Biochemist: Which surface of the target does this minibinder cover?

Structural biologist: Mainly the edges of β-strands in a bacterial organic solvent tolerance-like N-terminal domain-containing protein. The 79-residue binder pairs its third and fifth strands with them, backbone to backbone.

Biochemist: Here is the target sequence: MLKPFSIIRSFLYLLIVFNASFASSLGESEKKEPVIITSQTLTADNKNNTAVFEGTVVAKSGDIAMYSDKMTVFYSEAEKKIAKIHAVGHVKVHKKETALFSDEAVYLNDDEKIIFTGNPKAVEGENVITGKEIIFYIRDDRAVVQGSRVILQNAKRLN

And the starting binder: SERERRADYENGSLTVTESDDGFRVKVNIAGMDPEEAQEAVGLAQAVMLGAGKNGFLRVTADRLEVRLTDDPDEELEVL

A model of the two together, with the target as the first chain:
């Protein structure tokens, strides 16, 4: 006497495994670009899951580059990936025609955004944006200003 | 219970600090000659590989270069 419950459960497991394998195979062609960081000094701390880079630090991934005096990479043990990068000192970020400048920035890996503080400025073509805080959304190439003022300027203005 | 081991070069340094619950590796190659820089980076990388960290170190144009990836199963690049 066959148990109907056992047969149904086996059928559902087969469908789940097949779909998961098929979807996984279709998605394997896309990878995140690695983050390449150069510096003069590295301090890797396994206990705190941090890597501190100092001395003319450059971080590149795909078509985006970030520059600063110091960068701290925070690794998430729970998620087994980079959680964030904290950049301090003469921060510059460049992607295509957009450049962003500040004293400090935080890259949030899951959100794919960079938060700029300390005299932040975003420049795209002839347009300039400033404020208390600028958020750059990497996938959208979009800067959002928070704070008291946004200034649009024409770089070709005479006098 | 921390143990510190240090290698000083004419320029730069390598410091390894070990404890019961982890390690810290500090490498500074500023001003090192290329052979010293490559040796110091190789020792730092060996310590990090023993701890199961992903990524690798190398010297490129007199600078440290680190490759970081979100894939914990990705093997380090072999020279």
């Amino acid at each position: 006497m066959l148990k109907p419950f056992s047969i149904i459960r086996s059928f559902l497991y087969l469908l789940i495994v097949f779909n998961a394998s098929f979807a996984s195979s279709l998605g394997e062609s896309e990878k995140k670009e690695p983050v390449i960081i150069t510096s003069q000094t590295l301090t890797a701390d396994n206990k705190n899951n941090t890597a501190v880079f100092e001395g003319t630090v450059v971080a590149k991934s795909g078509d985006i580059a970030m520059y600063s005096d110091k960068m701290t990479v925070f690794y998430s043990e729970a998620e087994k990936k980079i959680a964030k990068i904290h950049a301090v000192g003469h921060v510059k970020v460049h992607k295509k025609e957009t450049a962003l400048f500040s004293d400090e920035a935080v890259y949030l890996n899951d959100d794919e955004k960079i938060i700029f503080t300390g005299n932040p400025k975003a420049v795209e073509g002839e347009n300039v944006i400033t404020g208390k805080e600028i958020i750059f959304y990497i996938r959208d190439d979009r800067a959002v200003v928070q704070g008291s003022r946004v200034i649009l300027q024409n770089a070709k203005r005479l006098n | 219970s921390e143990r510190e081991r240090r290698a000083d070069y004419e320029n730069g340094s390598l410091t390894v600090t070990e404890s019961d619950d982890g390690f810290r590796v500090k490498v500074n190659i500023a001003g090192m000659d290329p052979e010293e820089a490559q040796e110091a980076v190789g020792l730092a990388q060996a310590v990090m590989l023993g701890a199961g960290k992903n990524g690798f170190l190398r010297v490129t144009a007199d600078r440290l270069e680190v490759r970081l990836t979100d894939d914990p199963d990705e093997e380090l690049e072999v020279l």

How are the variants judged?

Structural biologist: Every complex is a computed model, and every binding outcome is a prediction drawn from it rather than a measurement. Each round mutates the best design so far, the template, and is compared with it. Mutations are always in the binder.

Biochemist: We begin with V66A. In strand 5, V66 pairs with target I37 and rests against target F53. What happens?

Structural biologist: It is a predicted gain, and becomes the template. Alanine keeps both contacts, while the binder shifts and its M48 reaches target A44. A smaller side chain may let the strands settle together better.

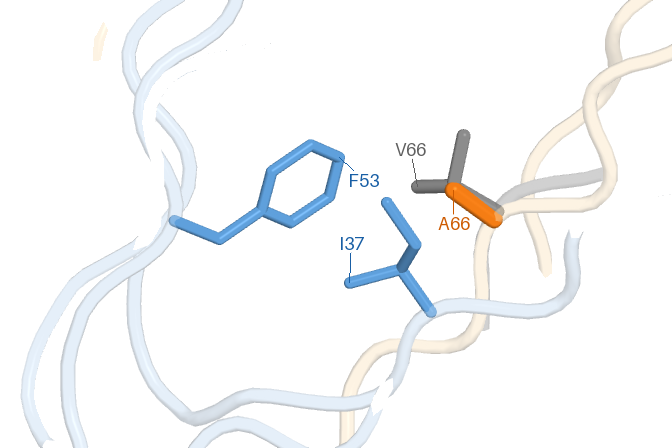
V66A near target I37 and F53, with the old binder overlaid on the new pose, the old side chain gray, the new one orange and target residues blue. In every panel, a dashed line is a polar contact in that particular model; some don't hold up in repeat predictions, and the text doesn't count them.

Biochemist: What about G55I, in strand 4, where glycine has no stable contact with the target?

Structural biologist: That is predicted to be helpful, and is kept. Isoleucine only grazes target A51, so direct contact explains little. Its β-branched side chain may steady the strand better than flexible glycine.

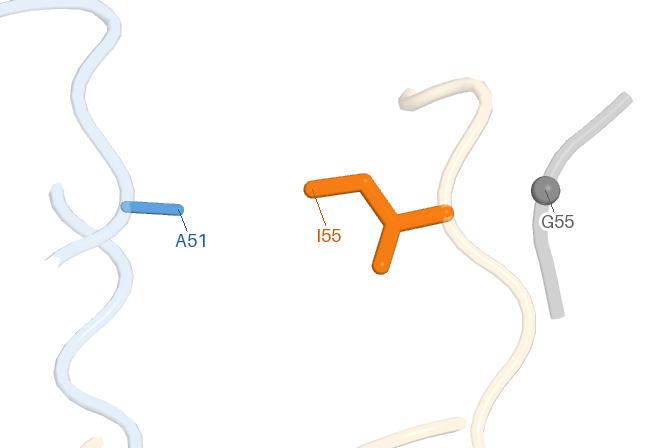
G55I beside target A51.

Biochemist: In strand 3, binder N28 lies against target T41 and hydrogen-bonds to it. How does N28D fare?

Structural biologist: There is essentially no predicted change, so the template stays. Aspartate loses the hydrogen bond and just brushes target Q40 and T41, suggesting that the bond contributes little.

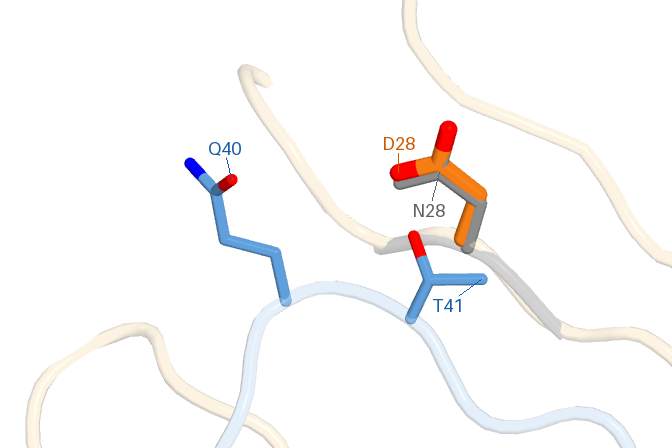
N28D with target Q40 and T41.

Biochemist: And N54H, at a loop asparagine that lightly touches target Y75 and K80?

Structural biologist: It is predicted to be harmless, but is not adopted. Histidine makes no lasting target contact, as fits a peripheral position.

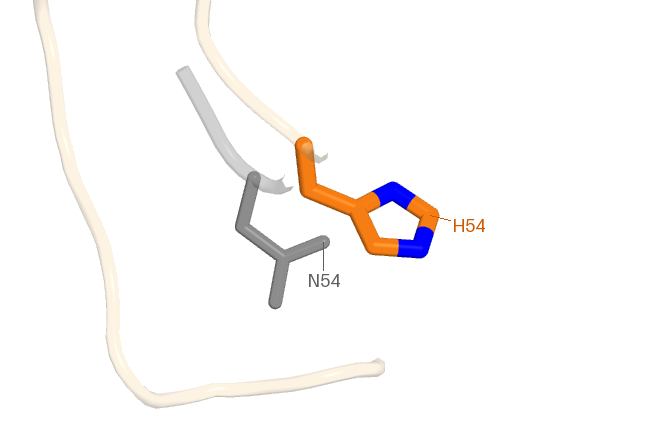
N54H, with the old binder overlaid on the new pose and no target residue near enough to draw.

Biochemist: Next is A7L/V27P. Binder A7 touches target P4 in this template, and binder V27 pairs with target L42.

Structural biologist: The pair brings a large predicted loss. The P4 contact goes, as do hydrogen bonds to target Q40, T41 and L42. Proline lacks the amide hydrogen needed for strand pairing and is the likelier cause, though neither mutation is tested alone.

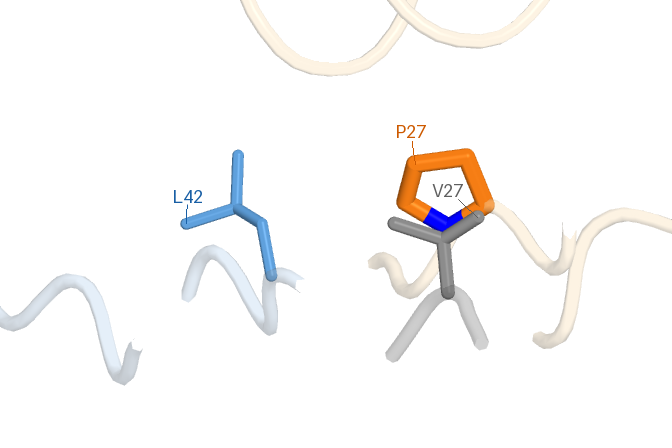
V27P next to target L42.

Biochemist: Binder L68 pairs with target V35 and nestles among target I37, V73 and I82. What does L68M do?

Structural biologist: The prediction is about level, and leucine stays. Methionine keeps the pairing and touches target F53, V73 and I82, so one hydrophobic chain appears to stand in for another.

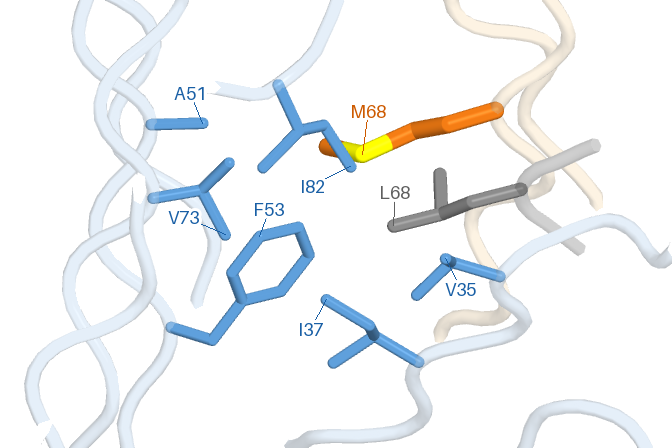
L68M among target V35, I37, A51, F53, V73 and I82.

Biochemist: How about K26N? The lysine lies across target T41 and T43.

Structural biologist: It is predicted to be harmless, without displacing the template. Asparagine hydrogen-bonds to target T43, which may offset the lost packing.

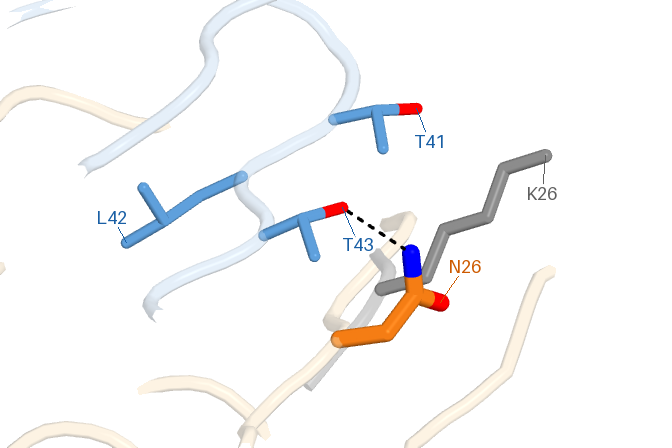
K26N alongside target T41, L42 and T43.

Biochemist: In a binder loop, K53 contacts target N46 and hydrogen-bonds to target N49. What comes of K53M?

Structural biologist: A predicted gain, so it joins V66A and G55I in the template. Methionine lies along target A44, D45 and N46, and in the shifted pose binder M48 also meets target L42. An uncharged chain probably fits this partly nonpolar patch better than lysine.

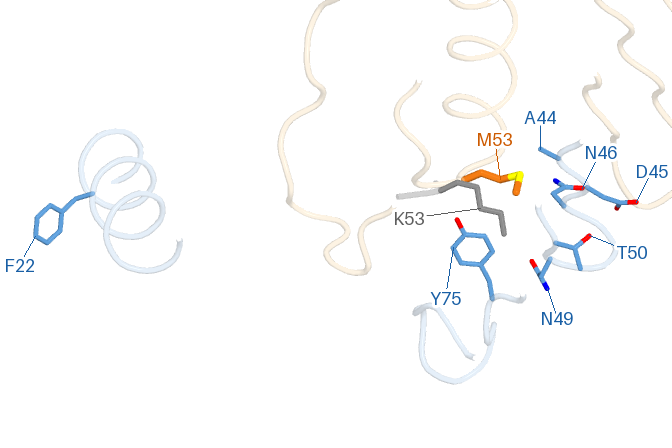
K53M with nearby target residues, including A44, D45, N46 and N49.

Biochemist: Now L64R. This strand 5 leucine pairs with target S39 and leans on target L42.

Structural biologist: It is predicted to be very harmful. No reliable complex emerges, so new contacts cannot be described. A long, charged chain is probably hard to accommodate beside that target leucine.

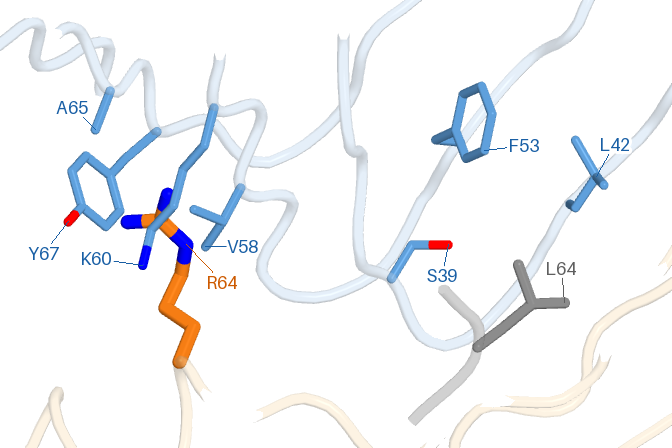
L64R overlaid on the earlier pose, with target residues including S39, L42 and F53.

Biochemist: What about A66Y, where alanine pairs with target I37 and touches target F53?

Structural biologist: The predicted loss is large. Tyrosine retains those contacts and adds packing against target I37, but the binder moves. The ring may be too bulky for the template's fit, despite the extra contact.

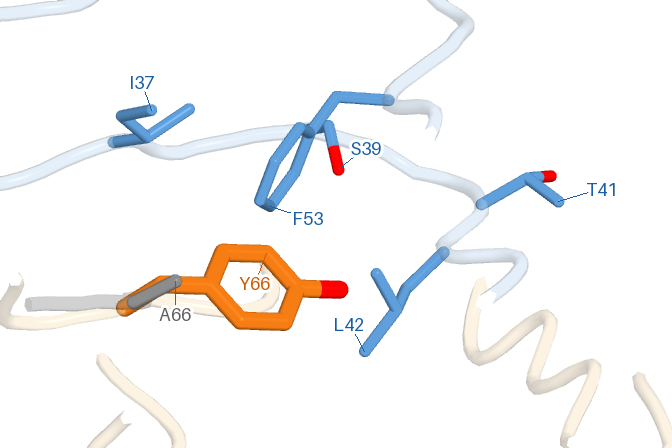
A66Y amid target I37, S39, T41, L42 and F53.

Biochemist: Binder R24 rests on target T43 and forms a salt bridge with target D45. How does R24M compare?

Structural biologist: Neither a gain nor a loss is predicted, and arginine stays. Methionine keeps the T43 contact without the salt bridge, which may be worth little when water competes for the charges.

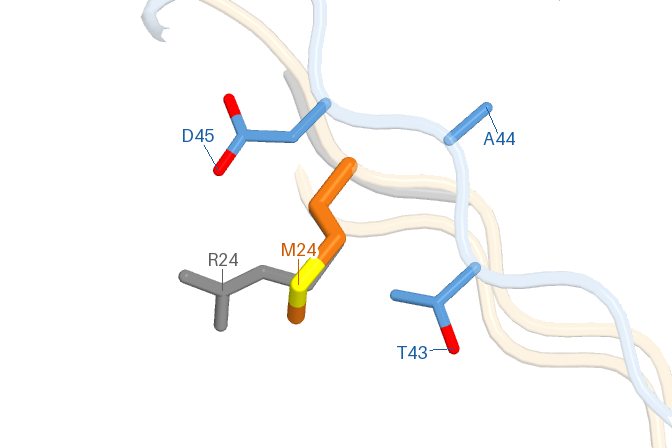
R24M near target T43, A44 and D45, with the old binder overlaid on the new pose.

Biochemist: N28D comes up again, now on the template carrying K53M, where the asparagine simply rests against target T41.

Structural biologist: Again it is predicted to be harmless and is not kept. Aspartate only skims target Q40 and T41, so this spot seems to tolerate a negative charge.

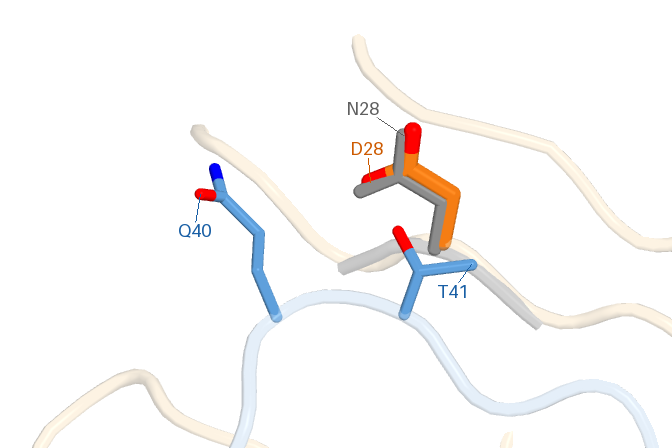
N28D in the updated template, beside target Q40 and T41.

Biochemist: And A66L, replacing the alanine that meets target I37 and F53?

Structural biologist: That is a large predicted loss. Leucine holds both contacts, but the pose changes: binder M48 leaves target L42 and A44, and binder M53 leaves target D45. With alanine ahead of valine, leucine and tyrosine, limited room is the likely explanation.

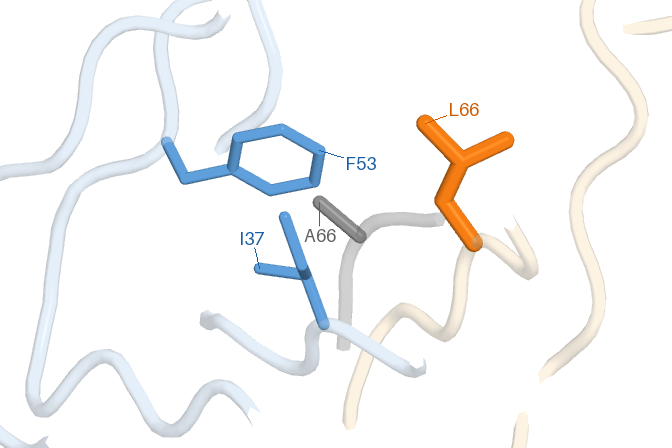
A66L against target I37 and F53.

Biochemist: What does L64Q do? The leucine still pairs with target S39 and contacts target L42.

Structural biologist: It is predicted to be strongly harmful. Glutamine preserves both interactions and even adds a hydrogen bond to the backbone of target Q40, so these contacts don't explain the result. As with arginine, sheltering a polar group from water may be costly.

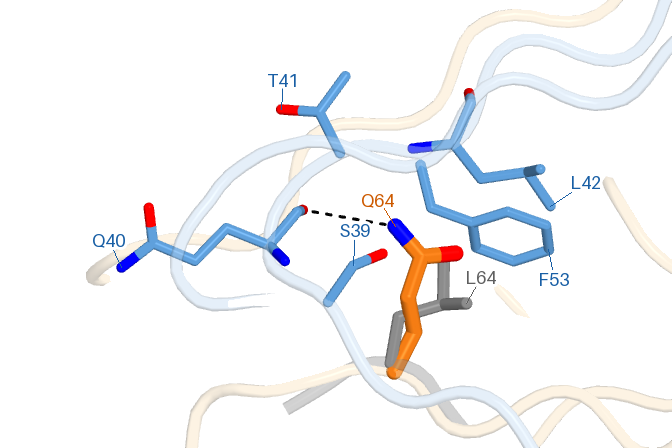
L64Q with target S39, Q40, T41, L42 and F53.

Biochemist: Then L68F, at the leucine paired with target V35 and surrounded by target I37, V73 and I82?

Structural biologist: Little changes in the prediction, and the template stands. Phenylalanine keeps those contacts and also reaches target F53. This hydrophobic patch seems to accept several shapes about equally.

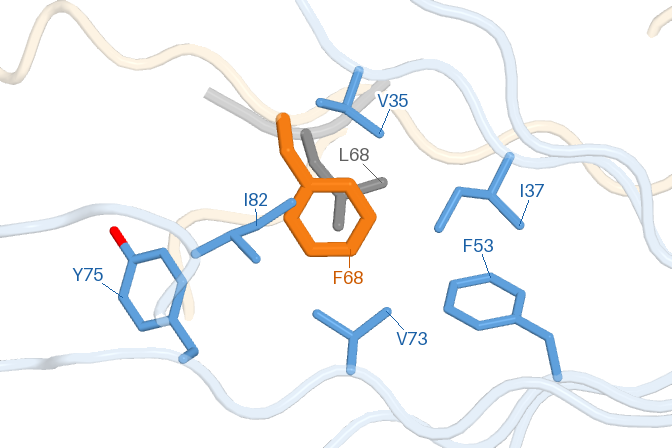
L68F among target V35, I37, F53, V73, Y75 and I82.

Biochemist: Binder R63 hydrogen-bonds to the target backbone at T38, G55 and T56, and lies against target S39 and T56. What about R63P?

Structural biologist: A large loss is predicted, and the binder cannot be placed with confidence. Arginine's bonds are necessarily gone, but the greater problem may be proline distorting strand 5 next to a backbone pairing.

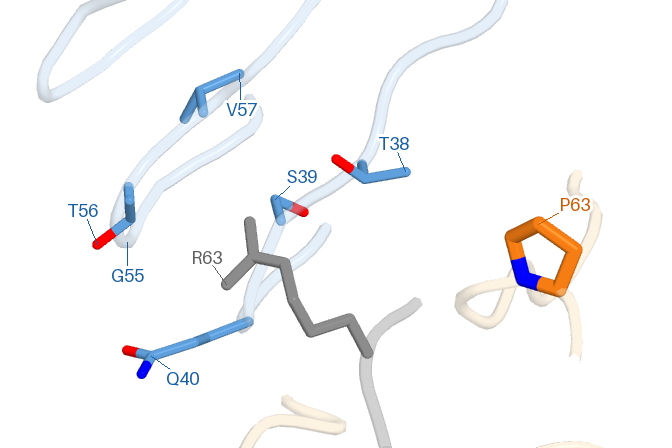
R63P overlaid on the earlier pose, near target T38, S39, Q40, G55, T56 and V57.

Biochemist: This round is F23L/L64I. Binder F23 bonds through its backbone to target N46 and also rests on it; binder L64 meets target S39 and L42.

Structural biologist: Together they are predicted to be helpful, and both enter the template. L23 keeps the hydrogen bonds but loses the packing. I64 stays paired with target S39 and now sits against target Q40 and T41. Isoleucine is nonpolar and favors strands, which may help, but the credit cannot be assigned to either mutation.

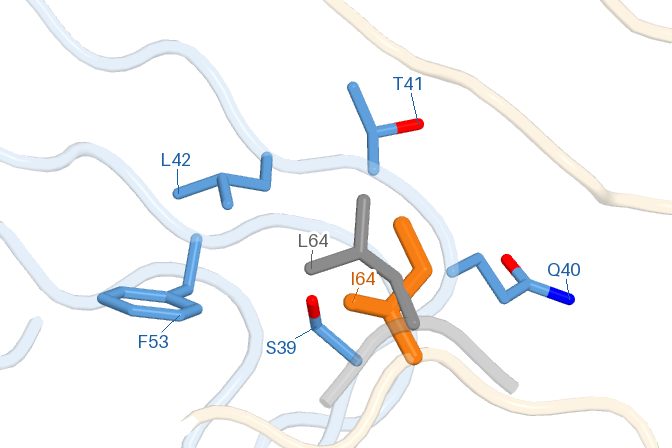
L64I beside target S39, Q40, T41, L42 and F53.

Biochemist: How about R63G/P72I? The arginine still bonds to target T38, G55 and T56, while the loop proline has no persistent target contact.

Structural biologist: The combination is predicted to be harmless, and is not carried forward. Glycine merely brushes target S39 and Q40, isoleucine finds no stable partner, and binder D62 gains a backbone hydrogen bond to target Q40. Arginine's bonds look dispensable, which points to backbone distortion in R63P, although compensation by P72I is not excluded.

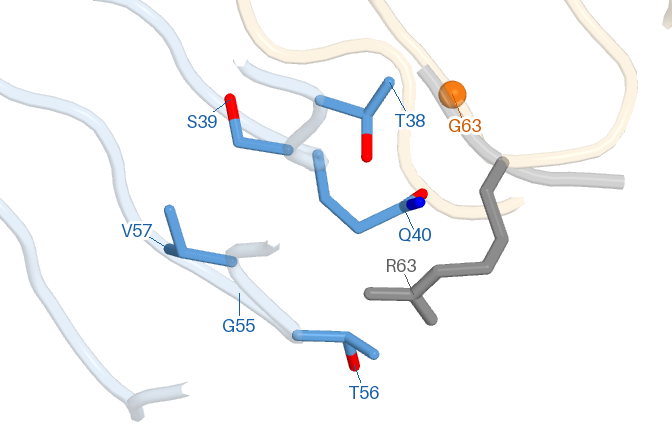
R63G with target T38, S39, Q40, G55, T56 and V57.

Biochemist: And V25Y, where the strand 3 valine pairs with target A44?

Structural biologist: It is predicted to be very harmful. The pairing survives, but the binder shifts, its A51 loses a hydrogen bond to target N46, and its M53 comes off target A44. The large ring probably crowds its neighbors.

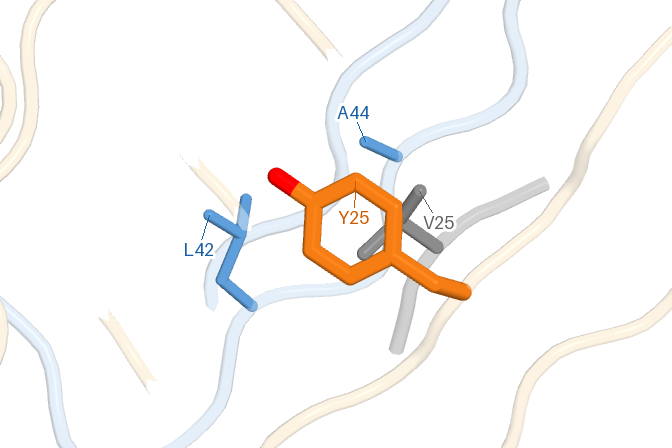
V25Y near target L42 and A44, with the old binder overlaid on the new pose.

Biochemist: Which design comes out best overall?

Structural biologist: The one carrying F23L/K53M/G55I/L64I/V66A, a large predicted gain over the start, with a confidently modeled interface. Its sequence is: SERERRADYENGSLTVTESDDGLRVKVNIAGMDPEEAQEAVGLAQAVMLGAGMNIFLRVTADRIEARLTDDPDEELEVL

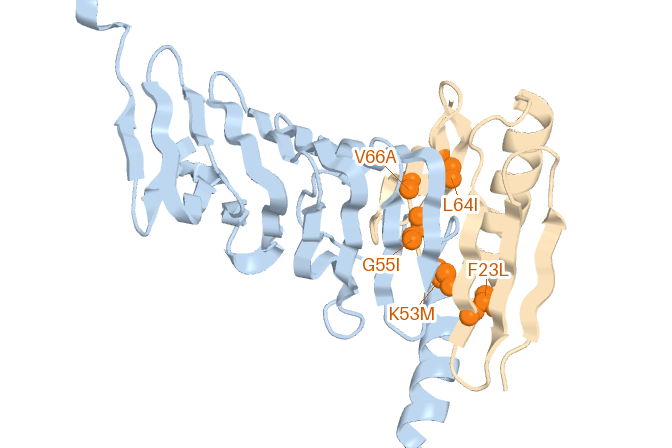
The whole final complex, with the target pale blue, the binder pale orange and side chains that differ from the start as orange spheres.

Biochemist: So what does this target want from a binder?

Structural biologist: The predictions favor two well-formed strands that carry the interface through their backbones. Binder positions 23, 25, 27 and 29 pair with target N46, A44, L42 and Q40, and binder positions 64, 66 and 68 with target S39, I37 and V35.

Among binder side chains, they favor small alanine at 66, facing target F53, and a nonpolar residue at 64, with isoleucine best when accompanied by leucine at 23. They also favor compact valine at 25, methionine at 53 along target A44 to N46, and isoleucine over glycine at 55. Leucine, methionine and phenylalanine all serve at 68, while the polar contacts at 24, 26, 28 and probably 63 appear negotiable.

They disfavor bulk at 25 or 66, charged or polar side chains at 64, and proline within either pairing strand.